# Reshaping a minibinder against a peptidylprolyl isomerase

The target, a fungal peptidylprolyl isomerase from leotiomyceta: MHLPILSALLALSTTLVQVHAADLGIEVTHKVECARKTTKYDVVHMHYRGTLASDGSEFDASYNRGKPLVFLLGAGRVIKGWDQGLMDMCVGEKRTLTIPPEYGYGDRGVGPIPGGATLVFETELVAIEGDEDKDEL

The starting design, a helical minibinder of 79 residues: EDMFDEFLEELKEFIKDEPLLKEQYPIQKEFAEKYKKIVEKEKDKKKKTSLQFQFLMAKPVIMGIIKDQKEELEKEEQQ

Structure prediction before any mutation:
């Protein structure tokens, strides 16, 4: 009697957490083997193409500007789906991120992003700052 | 309400209790107003959408820098 009641409470809590944690999609679309992978607080250069999952419309692409976005990874300088989905990434690796609103811009609309939008980002890691001298050795 | 006004409201609330950061508001207001005018003048729908999204990406960078400044000031006040 005592143990089954405690197990049911733990299972309910685990189920709720697991539903939210399972929503970020990370697919490696071009794999690269490397020794130096991205980690928290790396300054990274990232190419991307962003589309709405609902209709496939492109809202932005760094390729159209001819230069990658440069940002501090894992510092809350980009949406949660990027900070989590671009970890452990090799230079030259490509990933497709499927970002539900909880990992993106939420349930309210903001600028060109409608409320409750799932976002699809094709990403390519161009560089990790401070890494180029190590390759010479 | 548009995303530029939302940014400025969020900034104002974030810095209201730190007098040394109050000067950030007019700086960021000037930036946001200039950016808004650039977006409003753009007639190409795809370019306009891209410019709007680029502002959305700049917002957490700006707020993160100001957050770091605020935390640094709070550490000094504990001394």
């Amino acid at each position: 009697m005592h143990l089954p009641i405690l197990s049911a409470l733990l299972a309910l809590s685990t189920t709720l957490v697991q539903v939210h944690a399972a929503d970020l999609g990370i697919e490696v679309t071009h794999k690269v083997e490397c020794a130096r992978k991205t980690t928290k607080y790396d300054v990274v250069h990232m190419h991307y193409r962003g589309t709405l999952a609902s209709d496939g419309s492109e809202f932005d692409a760094s390729y159209n500007r001819g230069k990658p976005l440069v940002f501090l990874l894992g510092a809350g300088r980009v949406i949660k789906g990027w900070d989590q989905g671009l970890m452990d990434m090799c230079v030259g690796e490509k990933r497709t991120l499927t970002i539900p609103p909880e990992y993106g811009y939420g349930d309210r609309g903001v600028g060109p992003i409608p409320g409750g939008a799932t976002l699809v980002f094709e990403t390519e890691l161009v560089a990790i700052e401070g890494d180029e001298d190590k390759d010479e050795l | 309400e548009d995303m530029f006004d939302e940014f400025l409201e969020e900034l104002k609330e974030f810095i209201k209790d730190e007098p040394l950061l109050k000067e950030q508001y007019p700086i960021q207001k000037e930036f946001a107003e200039k950016y808004k005018k650039i977006v409003e003048k753009e007639k190409d729908k795809k370019k306009k959408t891209s410019l709007q999204f680029q502002f959305l990406m700049a917002k957490p960078v700006i707020m993160g820098i100001i957050k770091d400044q605020k935390e640094e000031l709070e550490k000094e006040e504990q001394q």

The site on the target centred on a hydrophobic patch. Strand residues Y48, F59, L69 and F121 lay alongside loops carrying Y105, V110, G111, P112 and I113. Charged E58, D60 and R65 bordered the patch, and another loop, from A75 to I79, offered backbone groups and the long side chain of R77.

The binder met this surface mainly through its third helix. Its F53 sat among the target's aromatic rings, its S50 hydrogen-bonded to target D60 and R65, and its D68 formed a salt bridge with target R77.

All structures and binding changes described here were computed predictions, not experimental observations. Each step applied substitutions to the best design so far, called the working design, and was compared with it.

## Step 1: M57K + V61F

Against the target, the M57K + V61F variant was predicted to perform far worse than the starting design. Binder M57 had rested against target L69 and W82, and binder V61 against target R77. The variant had no reliable bound position, so its contacts were unknown. A charged lysine among hydrophobic neighbours was one plausible cost, although the bulkier phenylalanine could also have contributed. Neither substitution was kept.

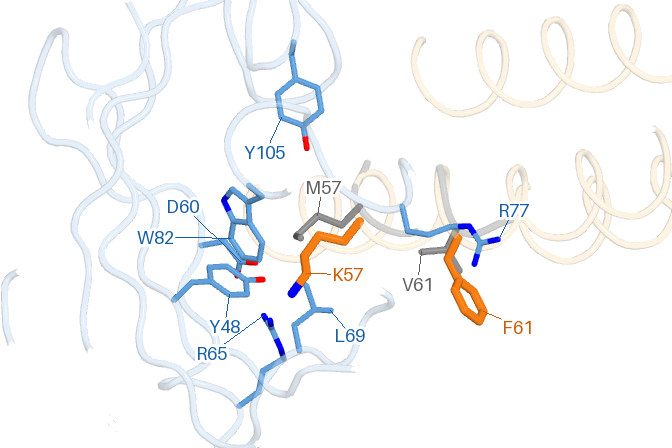
M57K + V61F overlaid on the earlier pose near target L69, R77 and W82, with old side chains in gray, new ones in orange and target residues in blue. Here and below, any dashes link polar atoms that lie close in one sampled model; a bond that most other predictions lack is treated as absent in the text.

## Step 2: Q52I + L56Y

When the binder carried Q52I + L56Y, its predicted affinity fell sharply. Both original residues had touched target P112, and L56 also reached target V110. The variant could not be placed with confidence. A branched isoleucine and a large tyrosine may have fitted this loop poorly, and the starting design stayed.

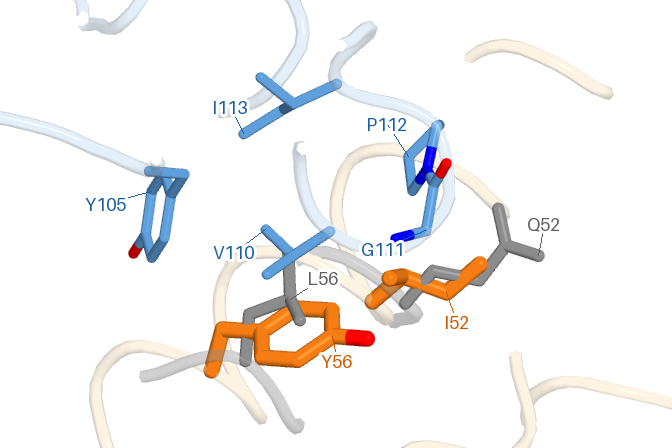
Q52I + L56Y beside target Y105, V110 and P112.

## Step 3: M3Q + Q52E + F53Y

The M3Q + Q52E + F53Y variant's computed affinity sank far below that of the working design. Binder M3 had touched target G111, and Q52 target P112, while F53 nestled against target F59, D60, Y105, I113 and F121. No dependable complex emerged, and the set was dropped. Burying a tyrosine hydroxyl can be costly, but that possibility could not be separated from the other changes.

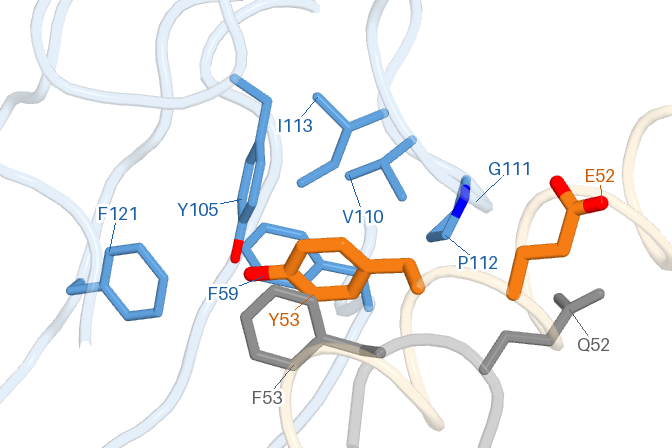
Q52E + F53Y with target F59, Y105, P112, I113 and F121.

## Step 4: M3K + S50R

The M3K + S50R variant performed far worse against the target in the prediction. Binder M3 had lain against target G111, and the small S50 had hydrogen-bonded to target D60 and R65. How the variant would sit was unclear. Arginine might have paired with target D60, but perhaps there was too little room for it. Both substitutions were discarded.

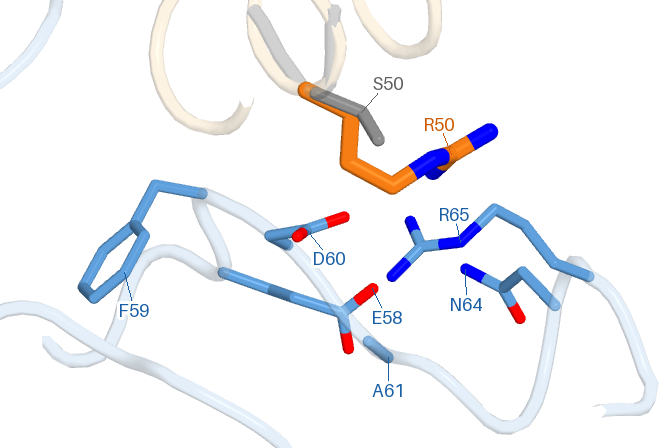
S50R overlaid on the earlier pose, near target F59, D60 and R65.

## Step 5: Q28L + Q54R + P60H

With Q28L + Q54R + P60H, the binder's predicted affinity rose greatly, and this became the working design. Binder P60 had touched only target R77. Histidine lay against target R77, V78 and I79 and hydrogen-bonded to the V78 backbone. Proline cannot donate a hydrogen bond and tends to disturb helices, so replacing it plausibly helped on both fronts.

Binder R54 stayed against target R65, as glutamine had, now bringing like charges together. Position 28, in the second helix, made no lasting target contact before or after. Elsewhere, binder K46 gained a salt bridge with target E58, and binder M57 lost contact with target L69 and W82. P60H offered the most obvious explanation for the gain, but the result belonged to the whole set.

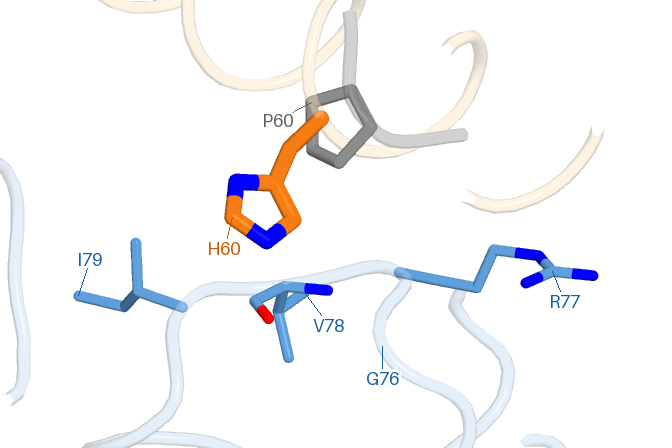
P60H beside target G76, R77, V78 and I79.

## Step 6: F53S + H60E + D68Q

The F53S + H60E + D68Q variant's modelled affinity dropped far below the working design's. It removed the ring that met target F59, Y105 and F121, the histidine bonded to target V78, and the charge paired with target R77. With no trustworthy bound structure, any of these losses could have been responsible. None of the substitutions went forward.

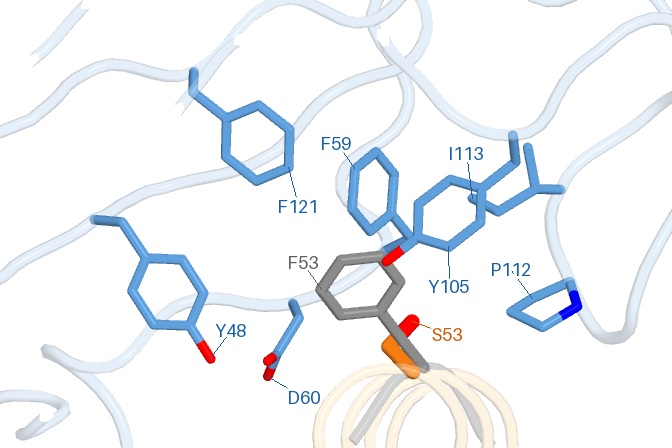
F53S overlaid on the earlier pose, among target F59, Y105, I113 and F121.

## Step 7: T49I + R54L

Against the target, T49I + R54L was predicted to fare far worse than the working design. Binder T49 had touched target F59 and P112, and binder R54 had lain against target R65. The variant found no convincing placement and was set aside. Removing the like-charge pairing was not enough to help here, perhaps because these positions suited polar side chains.

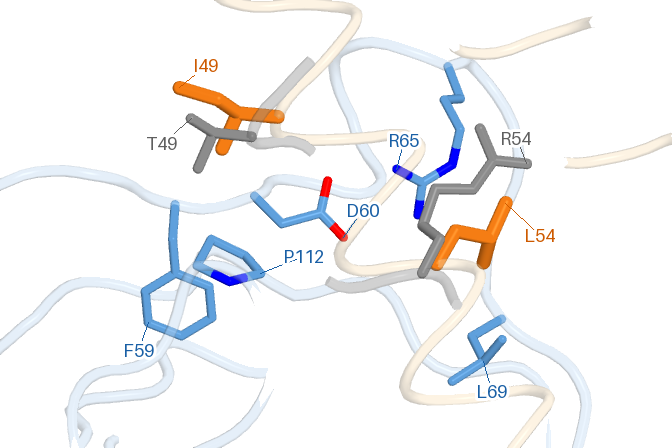
T49I + R54L with target F59, R65 and P112.

## Step 8: S50Y + R54H + V61Y

Once the binder carried S50Y + R54H + V61Y, its computed affinity fell steeply. Binder S50 had hydrogen-bonded to target D60 and, backbone to backbone, to target F59. Binder R54 and V61 had leaned on target R65 and R77, respectively. The new contacts could not be established, and the set was rejected. As in steps 1 and 4, extra bulk at position 50 or 61 may have obstructed a close approach.

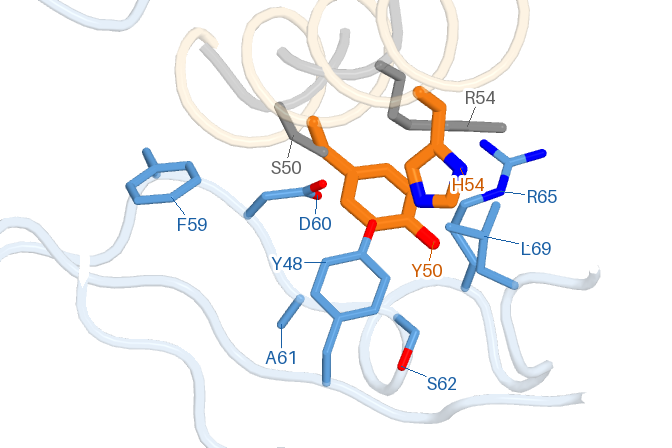
S50Y + R54H near target F59, D60 and R65.

## Step 9: F14L + V61A

The F14L + V61A variant's predicted affinity rose above the working design's, and both substitutions were carried forward. Binder V61 had pressed against target R77, whereas A61 made a backbone-to-backbone hydrogen bond with it. Alanine is small and favors helices, so it may have let the helix settle against the loop. Position 14, in the first helix, had no persistent target contact in either form, but an effect through the binder's own fold remained possible.

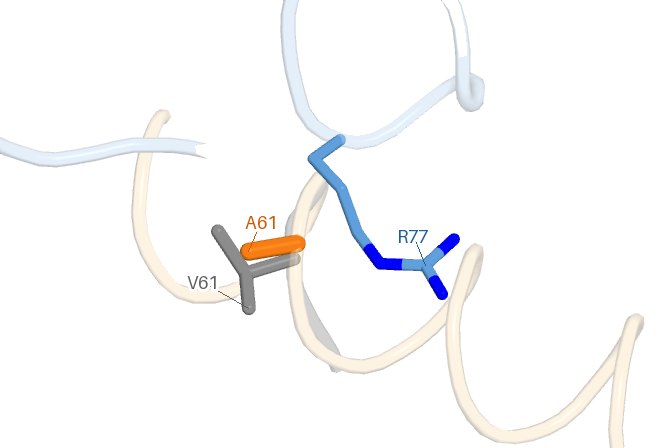
V61A beside target R77.

## Step 10: R54Q + H60Q + A61Q

Against the target, R54Q + H60Q + A61Q was predicted to perform on par with the working design, which stayed in place. Binder Q60 preserved histidine's contacts with target R77, V78 and I79, including the bond to the V78 backbone. Binder Q54 still touched target R65, and S50 gained a hydrogen bond to that arginine. Binder Q61 traded the backbone bond with target R77 for packing against it and a bond to the backbone of target V70. Comparable polar contacts seemed to stand in for one another.

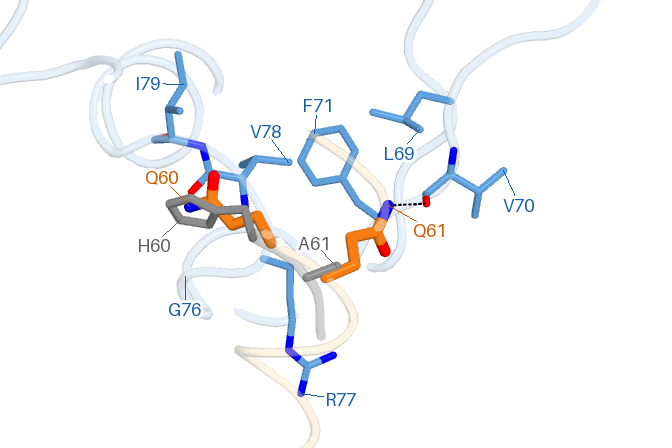
H60Q + A61Q with target V70, R77, V78 and I79.

## Step 11: T49Y + F53V

With T49Y + F53V in the binder, expected affinity fell by a wide margin. Binder Y49 kept threonine's contacts with target F59 and P112 and added a hydrogen bond to the P112 backbone. Binder V53 still touched target F59 and D60 but no longer reached Y105, I113 or F121. Binder S50 also lost its backbone bond to target F59, while A61 gained packing against target R77. Valine was probably too short to fill the hydrophobic patch, though the tyrosine may have shared the blame. The pair was dropped.

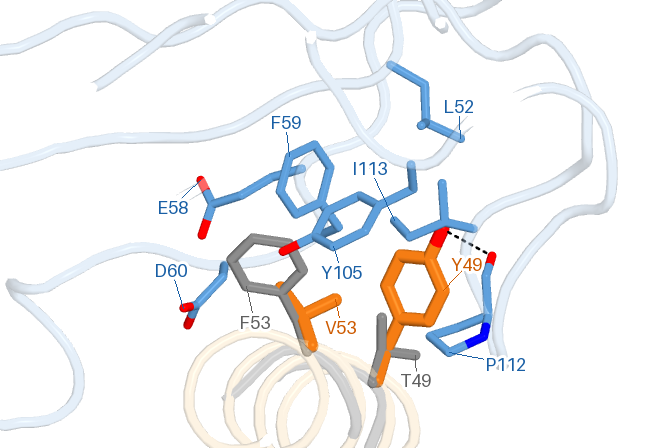
T49Y + F53V among target F59, D60, Y105, P112 and I113.

## Step 12: T49F + I65Y

The T49F + I65Y variant's computed affinity landed far below that of the working design. Binder F49 held on to target P112 but lost threonine's contact with target F59. Binder Y65 only grazed target R77, where isoleucine had packed against it, although A61 gained contact there. Both aromatic replacements engaged the target less than the smaller originals, suggesting a mismatch of shape. Neither was retained.

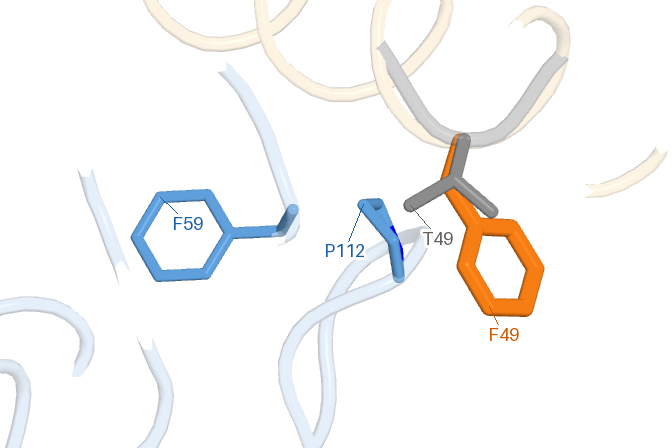
T49F near target F59 and P112.

## Step 13: F53M + L56G

The F53M + L56G variant was modelled as performing far worse against the target. Binder F53 had occupied the aromatic patch, with L56 next to it against target Y105 and V110. No reliable arrangement was found for the variant. Methionine lacks a flat ring, and glycine both removes a side chain and loosens a helix, so either could have undermined the fit. The working design was unchanged.

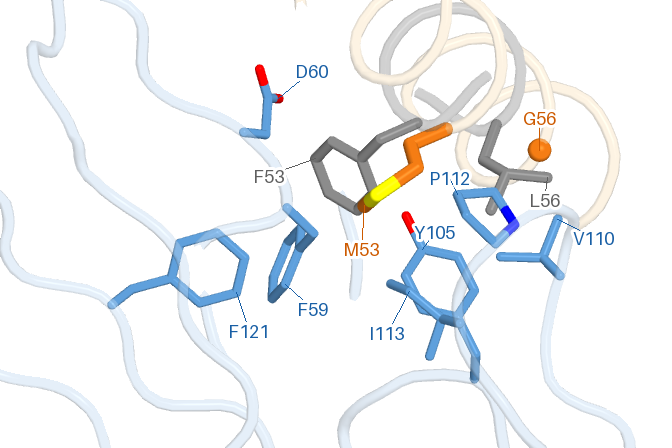
F53M + L56G with target F59, Y105, V110 and F121.

## Step 14: F53W + M57W

When the binder carried F53W + M57W, its predicted affinity dropped heavily. Binder W53 touched the same target residues as phenylalanine. Binder M57 had contacted target Y48, and W57 added a hydrogen bond to it while reaching target L69, V78, W82 and F121. However, binder S50 lost its backbone bond with target F59 and its packing against target D60. The large rings may have shifted the helix, so that broader contact came with a poorer fit. They were not kept.

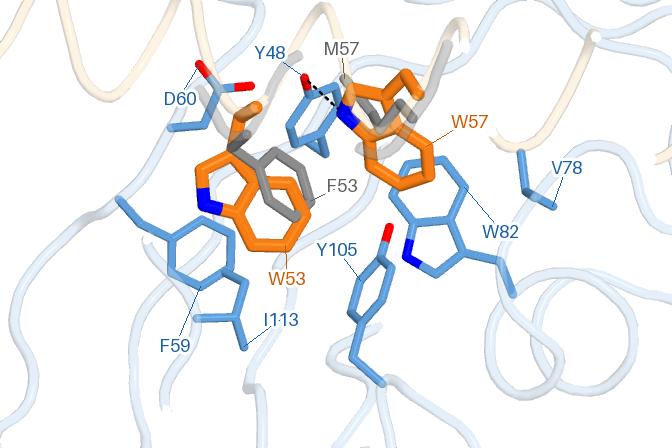
F53W + M57W among target Y48, F59, V78, W82 and Y105.

## Step 15: F53E + H60D

The F53E + H60D variant's expected affinity sank far beneath the working design's. Its bound position was uncertain, but chemistry suggested possible costs at both sites. Glutamate put a negative charge where binder F53 had met hydrophobic residues and target D60. Aspartate, normally unable to donate a side-chain hydrogen bond, replaced the histidine bonded to the backbone of target V78. Both were discarded.

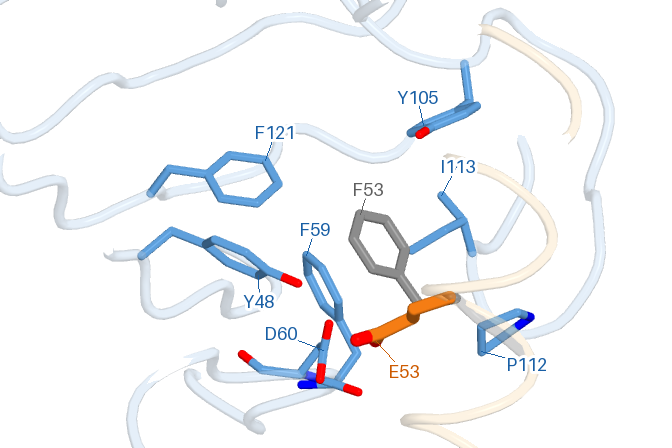
F53E overlaid on the earlier pose, near target F59, D60, Y105 and F121.

## Step 16: L56M + M57S + I65H

Against the target, L56M + M57S + I65H was predicted to do far worse than the working design. Binder L56 had met target Y105 and V110, M57 target Y48, and I65 target R77. The variant yielded no credible complex and was set aside. Reduced hydrophobic packing was a reasonable guess, though no single position could be blamed.

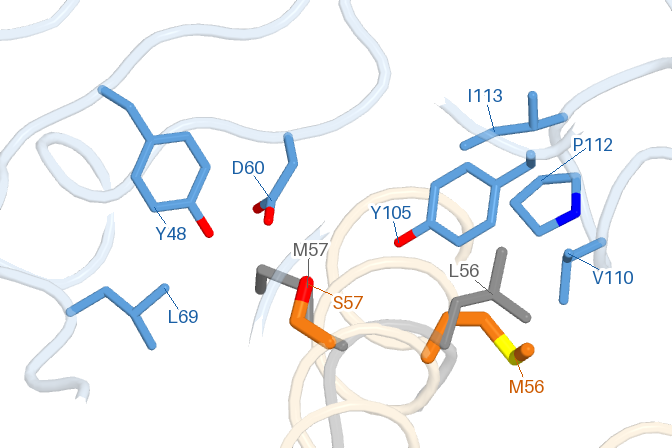
L56M + M57S with target Y48, Y105 and V110.

## Step 17: G64E + D68G

With G64E + D68G, the binder's modelled affinity fell. The backbone of binder G64 had hydrogen-bonded to target R77, and D68 had formed a salt bridge with it. Now binder E64 lay against target G76, and G68 made no lasting contact. Binder A61 exchanged its backbone bond with target R77 for packing, while H60 gained a bond to the backbone of target G76. These additions apparently did not make up for the polar contacts lost around the arginine, and the pair was dropped.

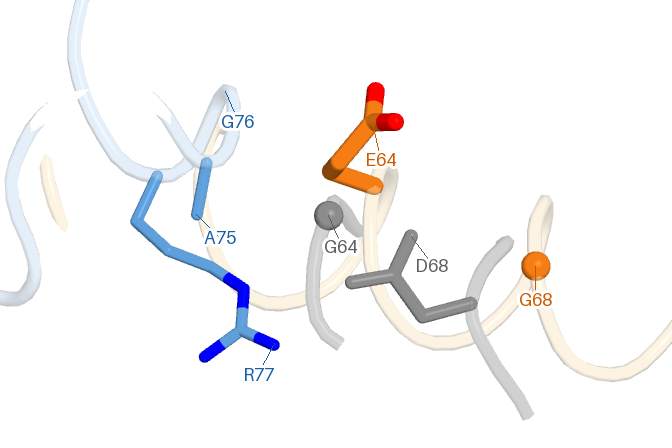
G64E + D68G beside target A75, G76 and R77.

## Step 18: L20E + H60Q + I62F

The L20E + H60Q + I62F variant's predicted affinity stayed about level with that of the working design, which was retained. Binder positions 20 and 62 had no consistent target contact before or after. Binder Q60 lost histidine's contact with target I79, but still touched R77 and V78 and hydrogen-bonded to the backbones of target G76 and V78. As in step 10, glutamine appeared able to do histidine's job.

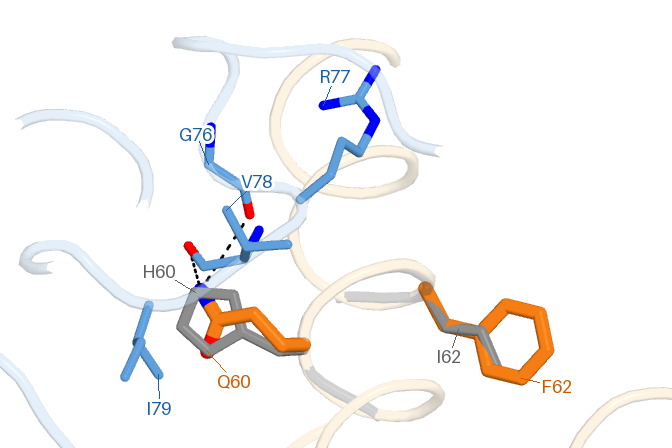
H60Q + I62F with target G76, R77, V78 and I79.

## The final design and what the target wants

The best design came from step 9. It carried F14L + Q28L + Q54R + P60H + V61A and was predicted to bind far better than the start.

Its sequence: EDMFDEFLEELKELIKDEPLLKEQYPILKEFAEKYKKIVEKEKDKKKKTSLQFRFLMAKHAIMGIIKDQKEELEKEEQQ

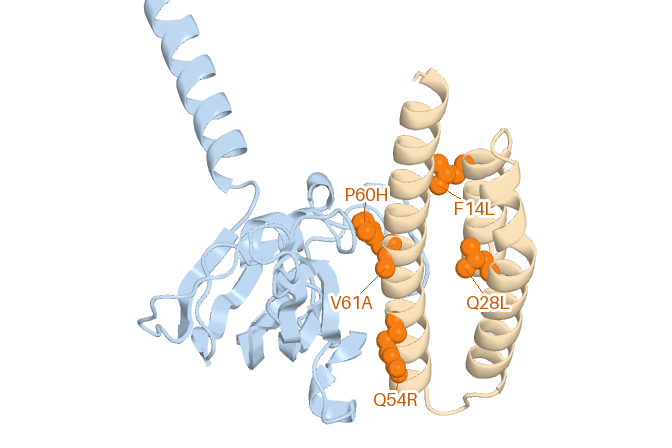
The whole final complex, with the target in pale blue, the binder in pale orange and side chains that differ from the start as orange spheres.

The predictions favored a helix with phenylalanine at binder position 53, seated against target F59, Y105, I113 and F121 and flanked by hydrophobic L56 and M57. Every variant that replaced F53 fared far worse, although each also carried other substitutions. Nearby, they favored small polar residues, with binder T49 against target F59 and P112 and binder S50 bonded to target F59 and D60. Binder K46 paired with target E58, and either arginine or glutamine served at position 54.

Along the target's R77 loop, the predictions favored hydrogen bonding, with histidine or glutamine at binder position 60 to reach the backbone of target V78, and alanine at 61, where glutamine also appeared tolerable. Binder G64, I65 and D68 engaged target R77 through a backbone bond, packing and a salt bridge, respectively.

The combinations to avoid, by these predictions, were those that put charge into the hydrophobic patch, bulky residues at binder position 49 or 50, aromatic rings at 61 or acids at 60, and those that stripped away the partners of target R77.